Client: My target is a putative nucleotidyltransferase from Halanaerobium: MSKKYPLLFKDSKKEEKEKRRQEALTKAKEAAKVLKEKYKAEKVVLFGSVLDQDRFYLRSDVDLAVFGLKDELFYKAYAEVMNILSGFEVDLLDYKECRESFKKEIKERGVEL

The starting design is an antibody Fv: VH: QVQLQESGPGLVKPSETLSLTCTVSGFSASDYTMHWVRQAPGKGLEWLGVIADESNAFYNTPFTSRLTISVDTSKNQFSLKLSSVTAADTAVYYCARPEGSYLLHWGQGTLVTVSS VL: EIVLTQSPDFQSVTPKEKVTITCRASQSVRESLHWYQQKPDQSPKLLIKHADKLVSGIPSRFSGSGSGTDFTLTINSLEAEDAATYYCQQSNRLPPTFGQGTKLEIK

The two are predicted to dock like this:
Amino acid sequence: MSKKYPLLFKDSKKEEKEKRRQEALTKAKEAAKVLKEKYKAEKVVLFGSVLDQDRFYLRSDVDLAVFGLKDELFYKAYAEVMNILSGFEVDLLDYKECRESFKKEIKERGVEL
Amino acid sequence: QVQLQESGPGLVKPSETLSLTCTVSGFSASDYTMHWVRQAPGKGLEWLGVIADESNAFYNTPFTSRLTISVDTSKNQFSLKLSSVTAADTAVYYCARPEGSYLLHWGQGTLVTVSS
Amino acid sequence: EIVLTQSPDFQSVTPKEKVTITCRASQSVRESLHWYQQKPDQSPKLLIKHADKLVSGIPSRFSGSGSGTDFTLTINSLEAEDAATYYCQQSNRLPPTFGQGTKLEIK
């Protein structure tokens, strides 16, 4: 009988992934504050794999939905969010332009920041 | 009433800098971002970058070392400079203003030919 | 970078026929997919925003569908003036990217 411990090297990657996920959460909160204060967004919701330790990989995206953002401000806001979340790939979604099924997913599974 | 008009030199020699302006009316340049898109003859559309404000621009990866996009809000003008040009930079250059996340308003485009 | 692949690259079409053009994204762009028409020597013109929303002033024979990675532009009854090149574009992620284009010609 042989015991295999193939996950020992995965444990180091799991710790690294969690550190990166925590960095993403911290920066996402900072980005949400800017979106609300400077760009007057009604609220900002974090969603997707960043909320789940088991689903957030080292190359995973940070997904943000913004509510109540004026159309002319979208790319200004996005550029600033990209600067705050430097080192991450960021999806910024305009909630009012989402289909109803996706709006439901954001409301049911997202975390307001 | 939203109008965008590109202008530039038409012909640029290899290794020199391509300089373009996009003059806008019907809105204030301080209120909107401006995107630049180009199209080589017979080819598709290539997104170059966006200027968010006088301090913030985002460039497509292949152009980060050669491209500068700027805005002068007092002149209602956006500008593009592409350094060290080659024949591969021959294209029609467009400025385009988004409405939200999509590009609704486009200029007429200006052809820049890079040739000895 | 999100790669958008259109199909077909080229299609010769007959007026009054239904035409379908597809766009496939290398990863989900949700509904952040827009369609443009470009006629020779003209600027691109937005037709469809957010996958399926017809832009004001665009004829109702144009429609869009899809979400995630697979999108379709449909011209329900082709008119002669619809001969053009069509591009999809995603805005889910910076940098925005375009498909390679689909050229429609009249038979």
């Amino acid at each position: 009988m042989s015991k295999k411990y193939p996950l020992l090297f995965k444990d180091s990657k799991k710790e690294e992934k969690e550190k990166r996920r925590q960095e993403a959460l911290t920066k996402a909160k900072e980005a949400a504050k800017v979106l609300k204060e400077k760009y007057k967004a009604e609220k900002v919701v974090l969603f997707g794999s960043v909320l789940d330790q088991d689903r957030f990989y080292l190359r995973s995206d940070v997904d943000l939905a913004v509510f109540g953002l004026k159309d002319e401000l979208f790319y200004k806001a996005y550029a600033e969010v990209m600067n705050i979340l430097s080192g991450f790939e960021v999806d910024l979604l305009d909630y009012k332009e989402c289909r109803e099924s996706f709006k439901k997913e954001i409301k049911e599974r997202g975390v307001e920041l | 009433q939203v109008q965008l008009q590109e202008s530039g030199p038409g012909l640029v020699k290899p290794s020199e800098t391509l300089s373009l302006t996009c003059t806008v009316s019907g809105f204030s340049a301080s209120d909107y971002t401006m995107h630049w898109v180009r199209q080589a003859p017979g080819k598709g559309l290539e997104w170059l970058g966006v200027i968010a404000d006088e301090s913030n621009a985002f460039y497509n990866t292949p152009f980060t070392s050669r491209l500068t996009i700027s805005v002068d809000t007092s002149k209602n003008q956006f500008s593009l400079k592409l350094s060290s040009v080659t024949a591969a930079d021959t294209a029609v250059y467009y400025c385009a203003r988004p409405e939200g996340s999509y590009l609704l308003h486009w200029g007429q485009g200006t052809l820049v030919t890079v040739s000895s | 970078e999100i790669v958008l692949t259109q199909s077909p690259d080229f299609q010769s079409v007959t007026p009054k026929e239904k035409v379908t053009i597809t766009c496939r994204a290398s990863q989900s762009v949700r509904e952040s997919l827009h369609w443009y028409q470009q006629k020779p020597d003209q600027s691109p013109k937005l037709l469809i925003k957010h996958a399926d929303k017809l832009v004001s002033g665009i004829p109702s024979r144009f429609s869009g569908s899809g979400s995630g990675t697979d999108f379709t532009l449909t011209i329900n009854s082709l008119e002669a003036e619809d001969a053009a090149t069509y591009y999809c574009q995603q805005s889910n992620r910076l940098p925005p990217t375009f498909g390679q284009g689909t050229k429609l010609e009249i038979k």

How does it sit on the target?

Consultant: The structures and binding outcomes here are all computed estimates, with no measurement behind them. Numbering is sequential along each chain, and I mark binder residues VH or VL.

VH T33, VH H35, VH P98 and VL L94 gather around Y75 on a target helix, while the VH backbone hydrogen-bonds to neighbouring K76. VL R30 and VL R93 form salt bridges with an acidic patch of target D61, D63 and D91, and CDR-L2 meets target E97 and R99.

Client: What does VH T33S do?

Consultant: This CDR-H1 threonine rests against target Y75 and K76. The mutation is predicted to strengthen binding greatly, so this mutant becomes the incumbent, the best design so far and the basis for comparison. Serine only grazes target E72, Y75 and K76. The contacts don't explain the gain, though removing a methyl group may let the helix settle more comfortably.

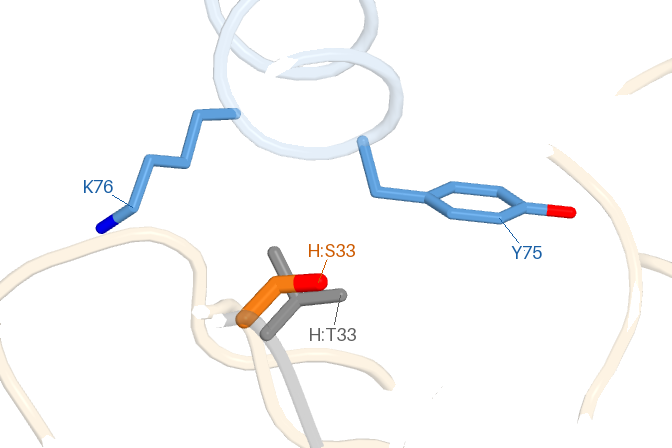
VH T33S beside target Y75 and K76, with the old side chain gray, the new one orange and target residues blue. Dashes in these pictures mark polar contacts in a single prediction; some don't hold up in repeat predictions, and the text doesn't count them.

Client: And VH F58R/VL N92L?

Consultant: In the incumbent, VH F58 in CDR-H2 lies against target M82, and VL N92 in CDR-L3 brushes target Y78, D91 and L93. Together the mutations are predicted to strengthen binding, and both are carried forward.

The arginine packs against target A79 and M82 and hydrogen-bonds to N83. The leucine covers target D91 and L93, with a backbone hydrogen bond to Y78. Other contacts shift, including loss of the salt bridge from VL R30 to target D91. Either the new polar contacts or the added packing could help, but neither mutation can be credited alone.

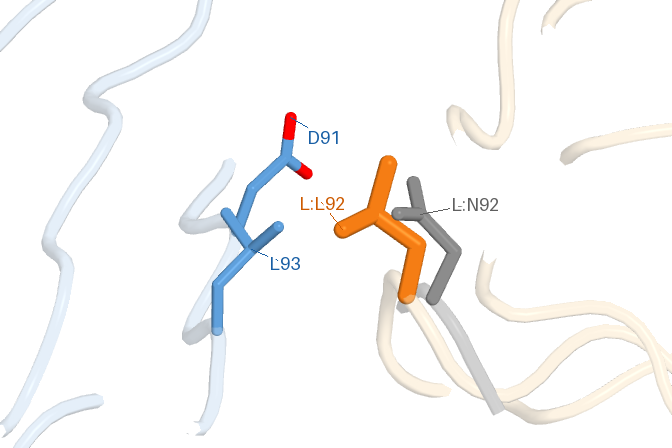
VL N92L with target D91 and L93.

Client: How about VL S91M?

Consultant: That CDR-L3 serine makes only glancing contact with target Y75. Methionine is predicted to weaken binding, so the incumbent stays. It does pack against the tyrosine, but VH G100 loses its backbone hydrogen bond with target D71, and VL R30 comes away from target L93. The extra bulk may displace neighbouring loops.

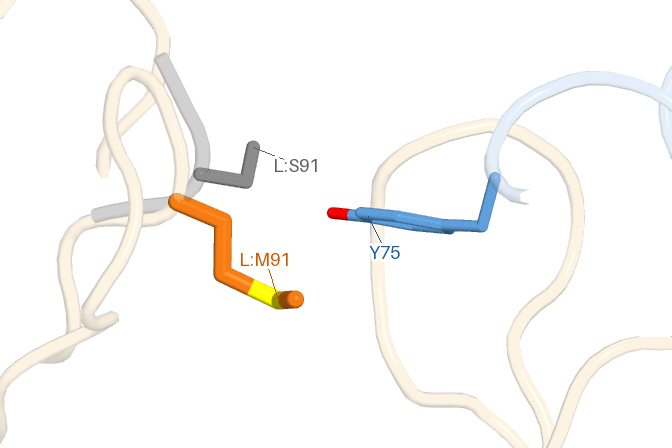
VL S91M next to target Y75.

Client: What happens with VL H50G?

Consultant: The histidine, in CDR-L2, leans on target E97. Replacing it is predicted to weaken binding. Glycine makes no lasting target contact, and VL K53 loses its salt bridge to E97. VH S101 and VH Y102 pick up contacts with that glutamate, apparently without compensating. The ring may help hold it in place for the lysine.

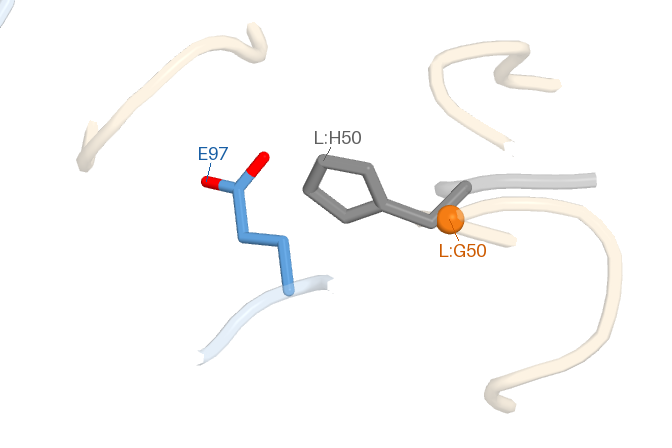
VL H50G alongside target E97.

Client: What about VH S30R?

Consultant: This CDR-H1 serine hydrogen-bonds to target K76 through its backbone. Predicted binding is essentially unchanged, and the incumbent keeps serine. Arginine makes the same backbone bond, which probably explains why the side chain matters little.

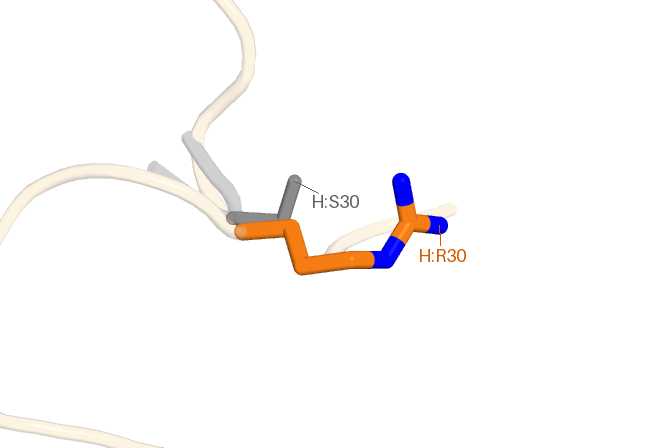
VH S30R, with no target residue near enough to be drawn.

Client: And VH P98W, in CDR-H3?

Consultant: The proline sits against target Y75. Tryptophan is predicted to weaken binding sharply. The mutant has no reliably modelled placement, so I can't describe new contacts. Such a large ring may simply not fit.

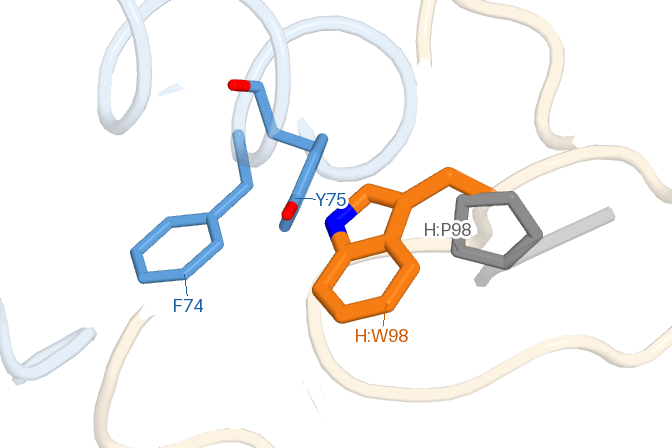
VH P98W with target F74 and Y75.

Client: How does VH P98M compare with the incumbent?

Consultant: It replaces the same proline against target Y75, and it too is predicted to weaken binding greatly. Again the binding geometry is uncertain. Since a flexible chain fares poorly as well, I infer that proline's compactness, its restraint on the loop, or both are useful here.

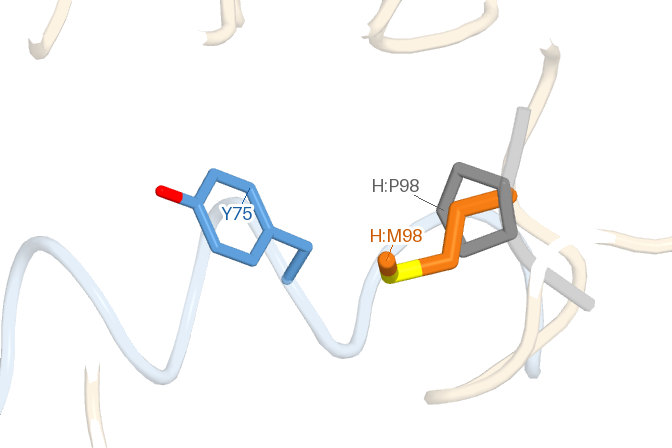
VH P98M beside target Y75.

Client: What comes of VH A52R?

Consultant: This CDR-H2 alanine nestles against target K76 and hydrogen-bonds to it through the backbone. The prediction is much weaker binding, with no dependable arrangement of the complex. A long, positive side chain beside a lysine could bring both crowding and repulsion, though that remains an inference.

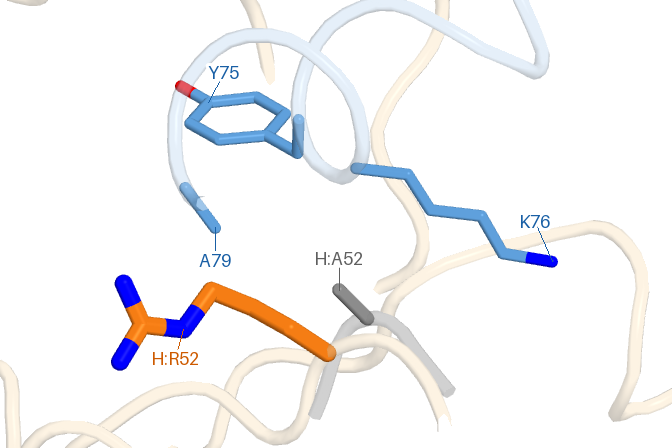
VH A52R among target Y75, K76 and A79.

Client: And VL L94N?

Consultant: The leucine, in CDR-L3, lies against target Y75 and Y78. Asparagine is predicted to weaken binding substantially. It touches target M82 instead of the tyrosines. A polar amide is probably a poor substitute for a hydrophobic side chain on those aromatic rings.

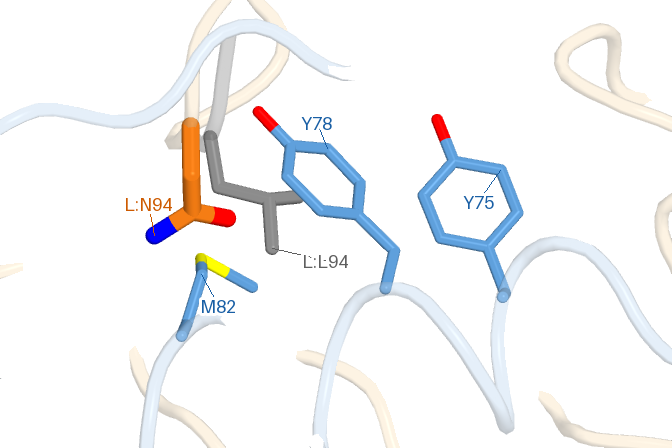
VL L94N with target Y75, Y78 and M82.

Client: What about its neighbour, VL R93L?

Consultant: The arginine forms salt bridges with target D61 and D91 and rests on E89. This mutation is predicted to weaken binding by a wide margin. Leucine retains only the E89 contact, and VL K53 also loses its bonds to target E97. The acidic patch seems to need a positive partner, which nonpolar packing cannot supply.

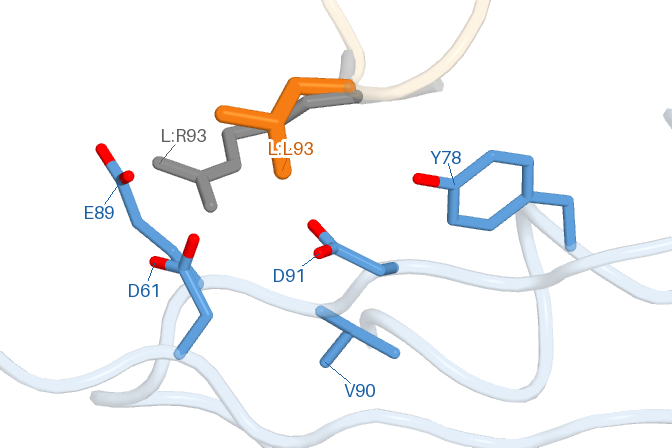
VL R93L amid target D61, Y78, E89, V90 and D91.

Client: How does VH S101M fare?

Consultant: This CDR-H3 serine contacts target F74 and makes a backbone hydrogen bond to Y75. Binding is predicted to weaken greatly. Methionine keeps those contacts and reaches target D94, while VL E31 loses its hydrogen bond to the backbone of target R99. That hardly explains so large a drop, although space may be tight here.

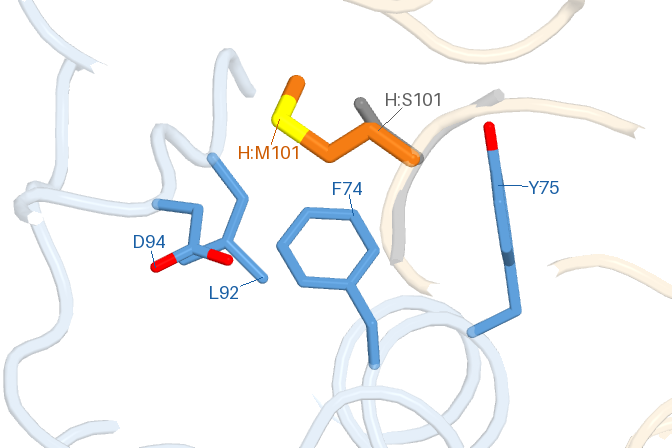
VH S101M near target F74, Y75, L92 and D94.

Client: What does VL K53Y do?

Consultant: The CDR-L2 lysine holds target E97 through a salt bridge and a hydrogen bond to its backbone. Tyrosine is predicted to weaken binding. It finds no stable contact, and hydrogen bonds to target D71 and R99 disappear elsewhere. Losing the positive charge opposite the glutamate is the likely cause.

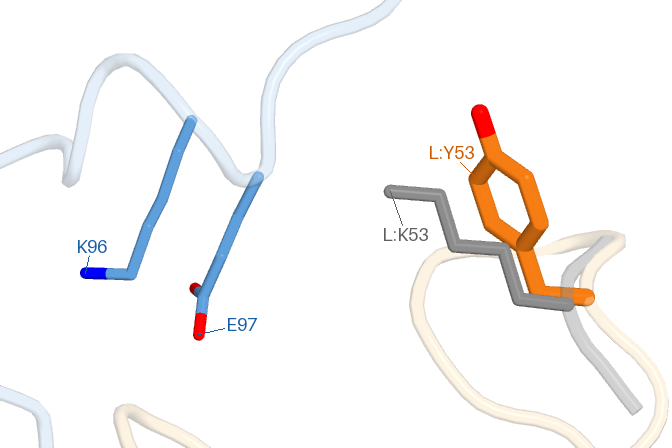
VL K53Y beside target K96 and E97.

Client: And VL D52N/VL L94N?

Consultant: VL D52 in CDR-L2 forms a salt bridge with target R99, and VL L94 packs against target Y75 and Y78. The pair is predicted to weaken binding severely. VL N52 has no consistent partner, and VL N94 again shifts to target M82. Because VL L94N alone already causes a large predicted drop, this mutant doesn't tell us what the salt bridge is worth.

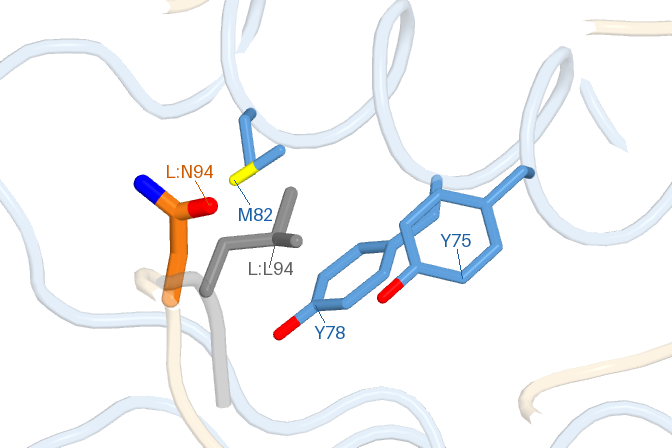
VL L94N in the double mutant, with target Y75, Y78 and M82.

Client: What about VH D31E?

Consultant: The aspartate, in CDR-H1, just skims target E72 and K76. The mutation is predicted to leave binding about the same and isn't kept. Glutamate skims the same residues, so extra length with the same charge seems to offer little.

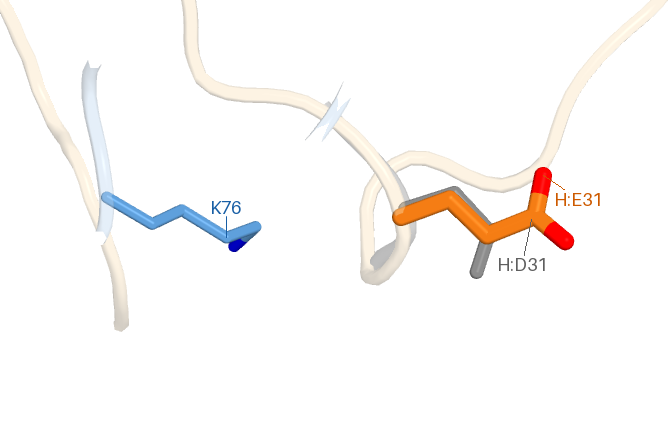
VH D31E near target K76.

Client: What happens with VH A52K?

Consultant: This is again the alanine that packs against target K76 and bonds to it through the backbone. Lysine is predicted to weaken binding greatly. It lies along target K76 and A79, but the backbone bond is gone, as is the hydrogen bond from VH N56 to target N83. New salt bridges from VL to the acidic patch don't appear to compensate. As with arginine, size or positive charge could be responsible.

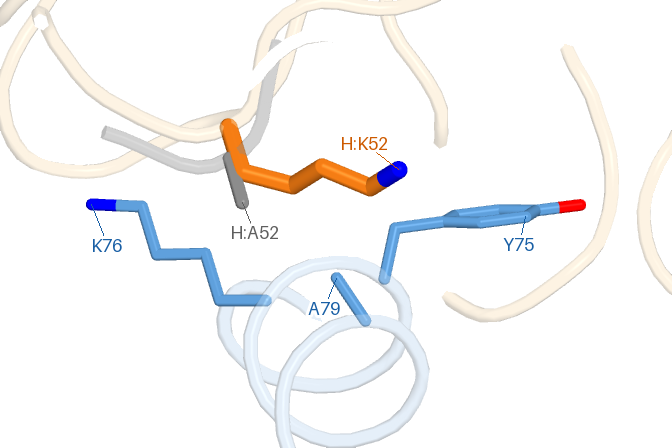
VH A52K with target Y75, K76 and A79.

Client: And VL P96L?

Consultant: This CDR-L3 proline lightly brushes target Y75. Leucine is predicted to strengthen binding, and the mutant becomes the incumbent. Its own contact with Y75 stays slight, while VL L94 trades target Y75 for M82 and VH R58 leaves target A79. The contacts give no clear explanation, but replacing proline may let the loop adjust.

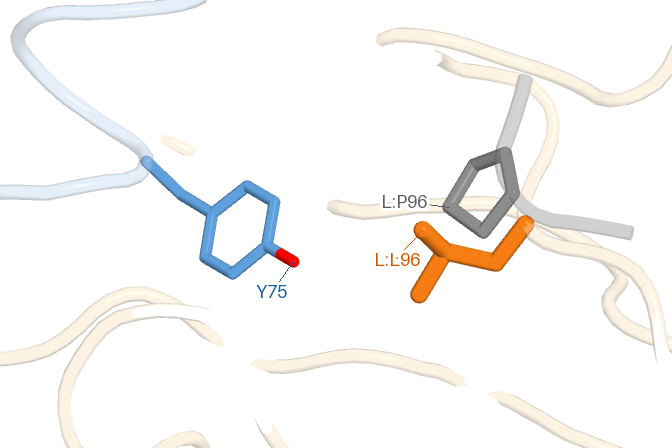
VL P96L next to target Y75.

Client: Which design ranks highest overall?

Consultant: The one carrying VH T33S/VH F58R/VL N92L/VL P96L. It is predicted to bind much more strongly than the start, with a confidently modelled interface.

Its sequence is: VH: QVQLQESGPGLVKPSETLSLTCTVSGFSASDYSMHWVRQAPGKGLEWLGVIADESNARYNTPFTSRLTISVDTSKNQFSLKLSSVTAADTAVYYCARPEGSYLLHWGQGTLVTVSS VL: EIVLTQSPDFQSVTPKEKVTITCRASQSVRESLHWYQQKPDQSPKLLIKHADKLVSGIPSRFSGSGSGTDFTLTINSLEAEDAATYYCQQSLRLPLTFGQGTKLEIK

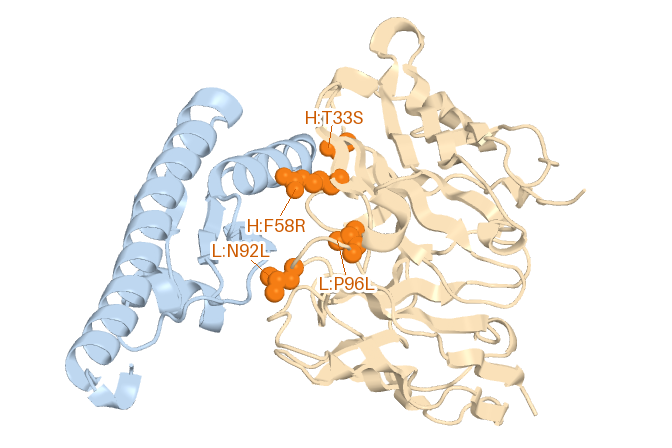
The whole final complex, with the target pale blue, the binder pale orange and side chains that differ from the start as orange spheres.

Client: So what does this target want from a binder?

Consultant: The predictions favor a close, uncrowded fit around the target helix bearing Y75 and K76. That means compact residues in VH S33, VH A52, VH P98 and VH S101, with VH H35 against the tyrosine. They favor hydrophobic leucine at VL 94, over target Y78 and M82, and at VL 96, where the benefit may be indirect. VH R58 and VL L92 are supported as a pair.

Beyond the helix, they favor complementary charge: VL R93 facing target D61 and D91, and VL K53 facing target E97, with the VL H50 ring alongside. Salt bridges from VL R30 to target D63 and from VL D52 to target R99 persist, though no mutant isolates their value.

VH 30 and VH 31 tolerate the mutations tried. The predictions argue against bulky replacements at VH 52, VH 98, VH 101 and VL 91, a polar amide at VL 94, and removing the VL H50 ring or the positive charges at VL 53 and VL 93.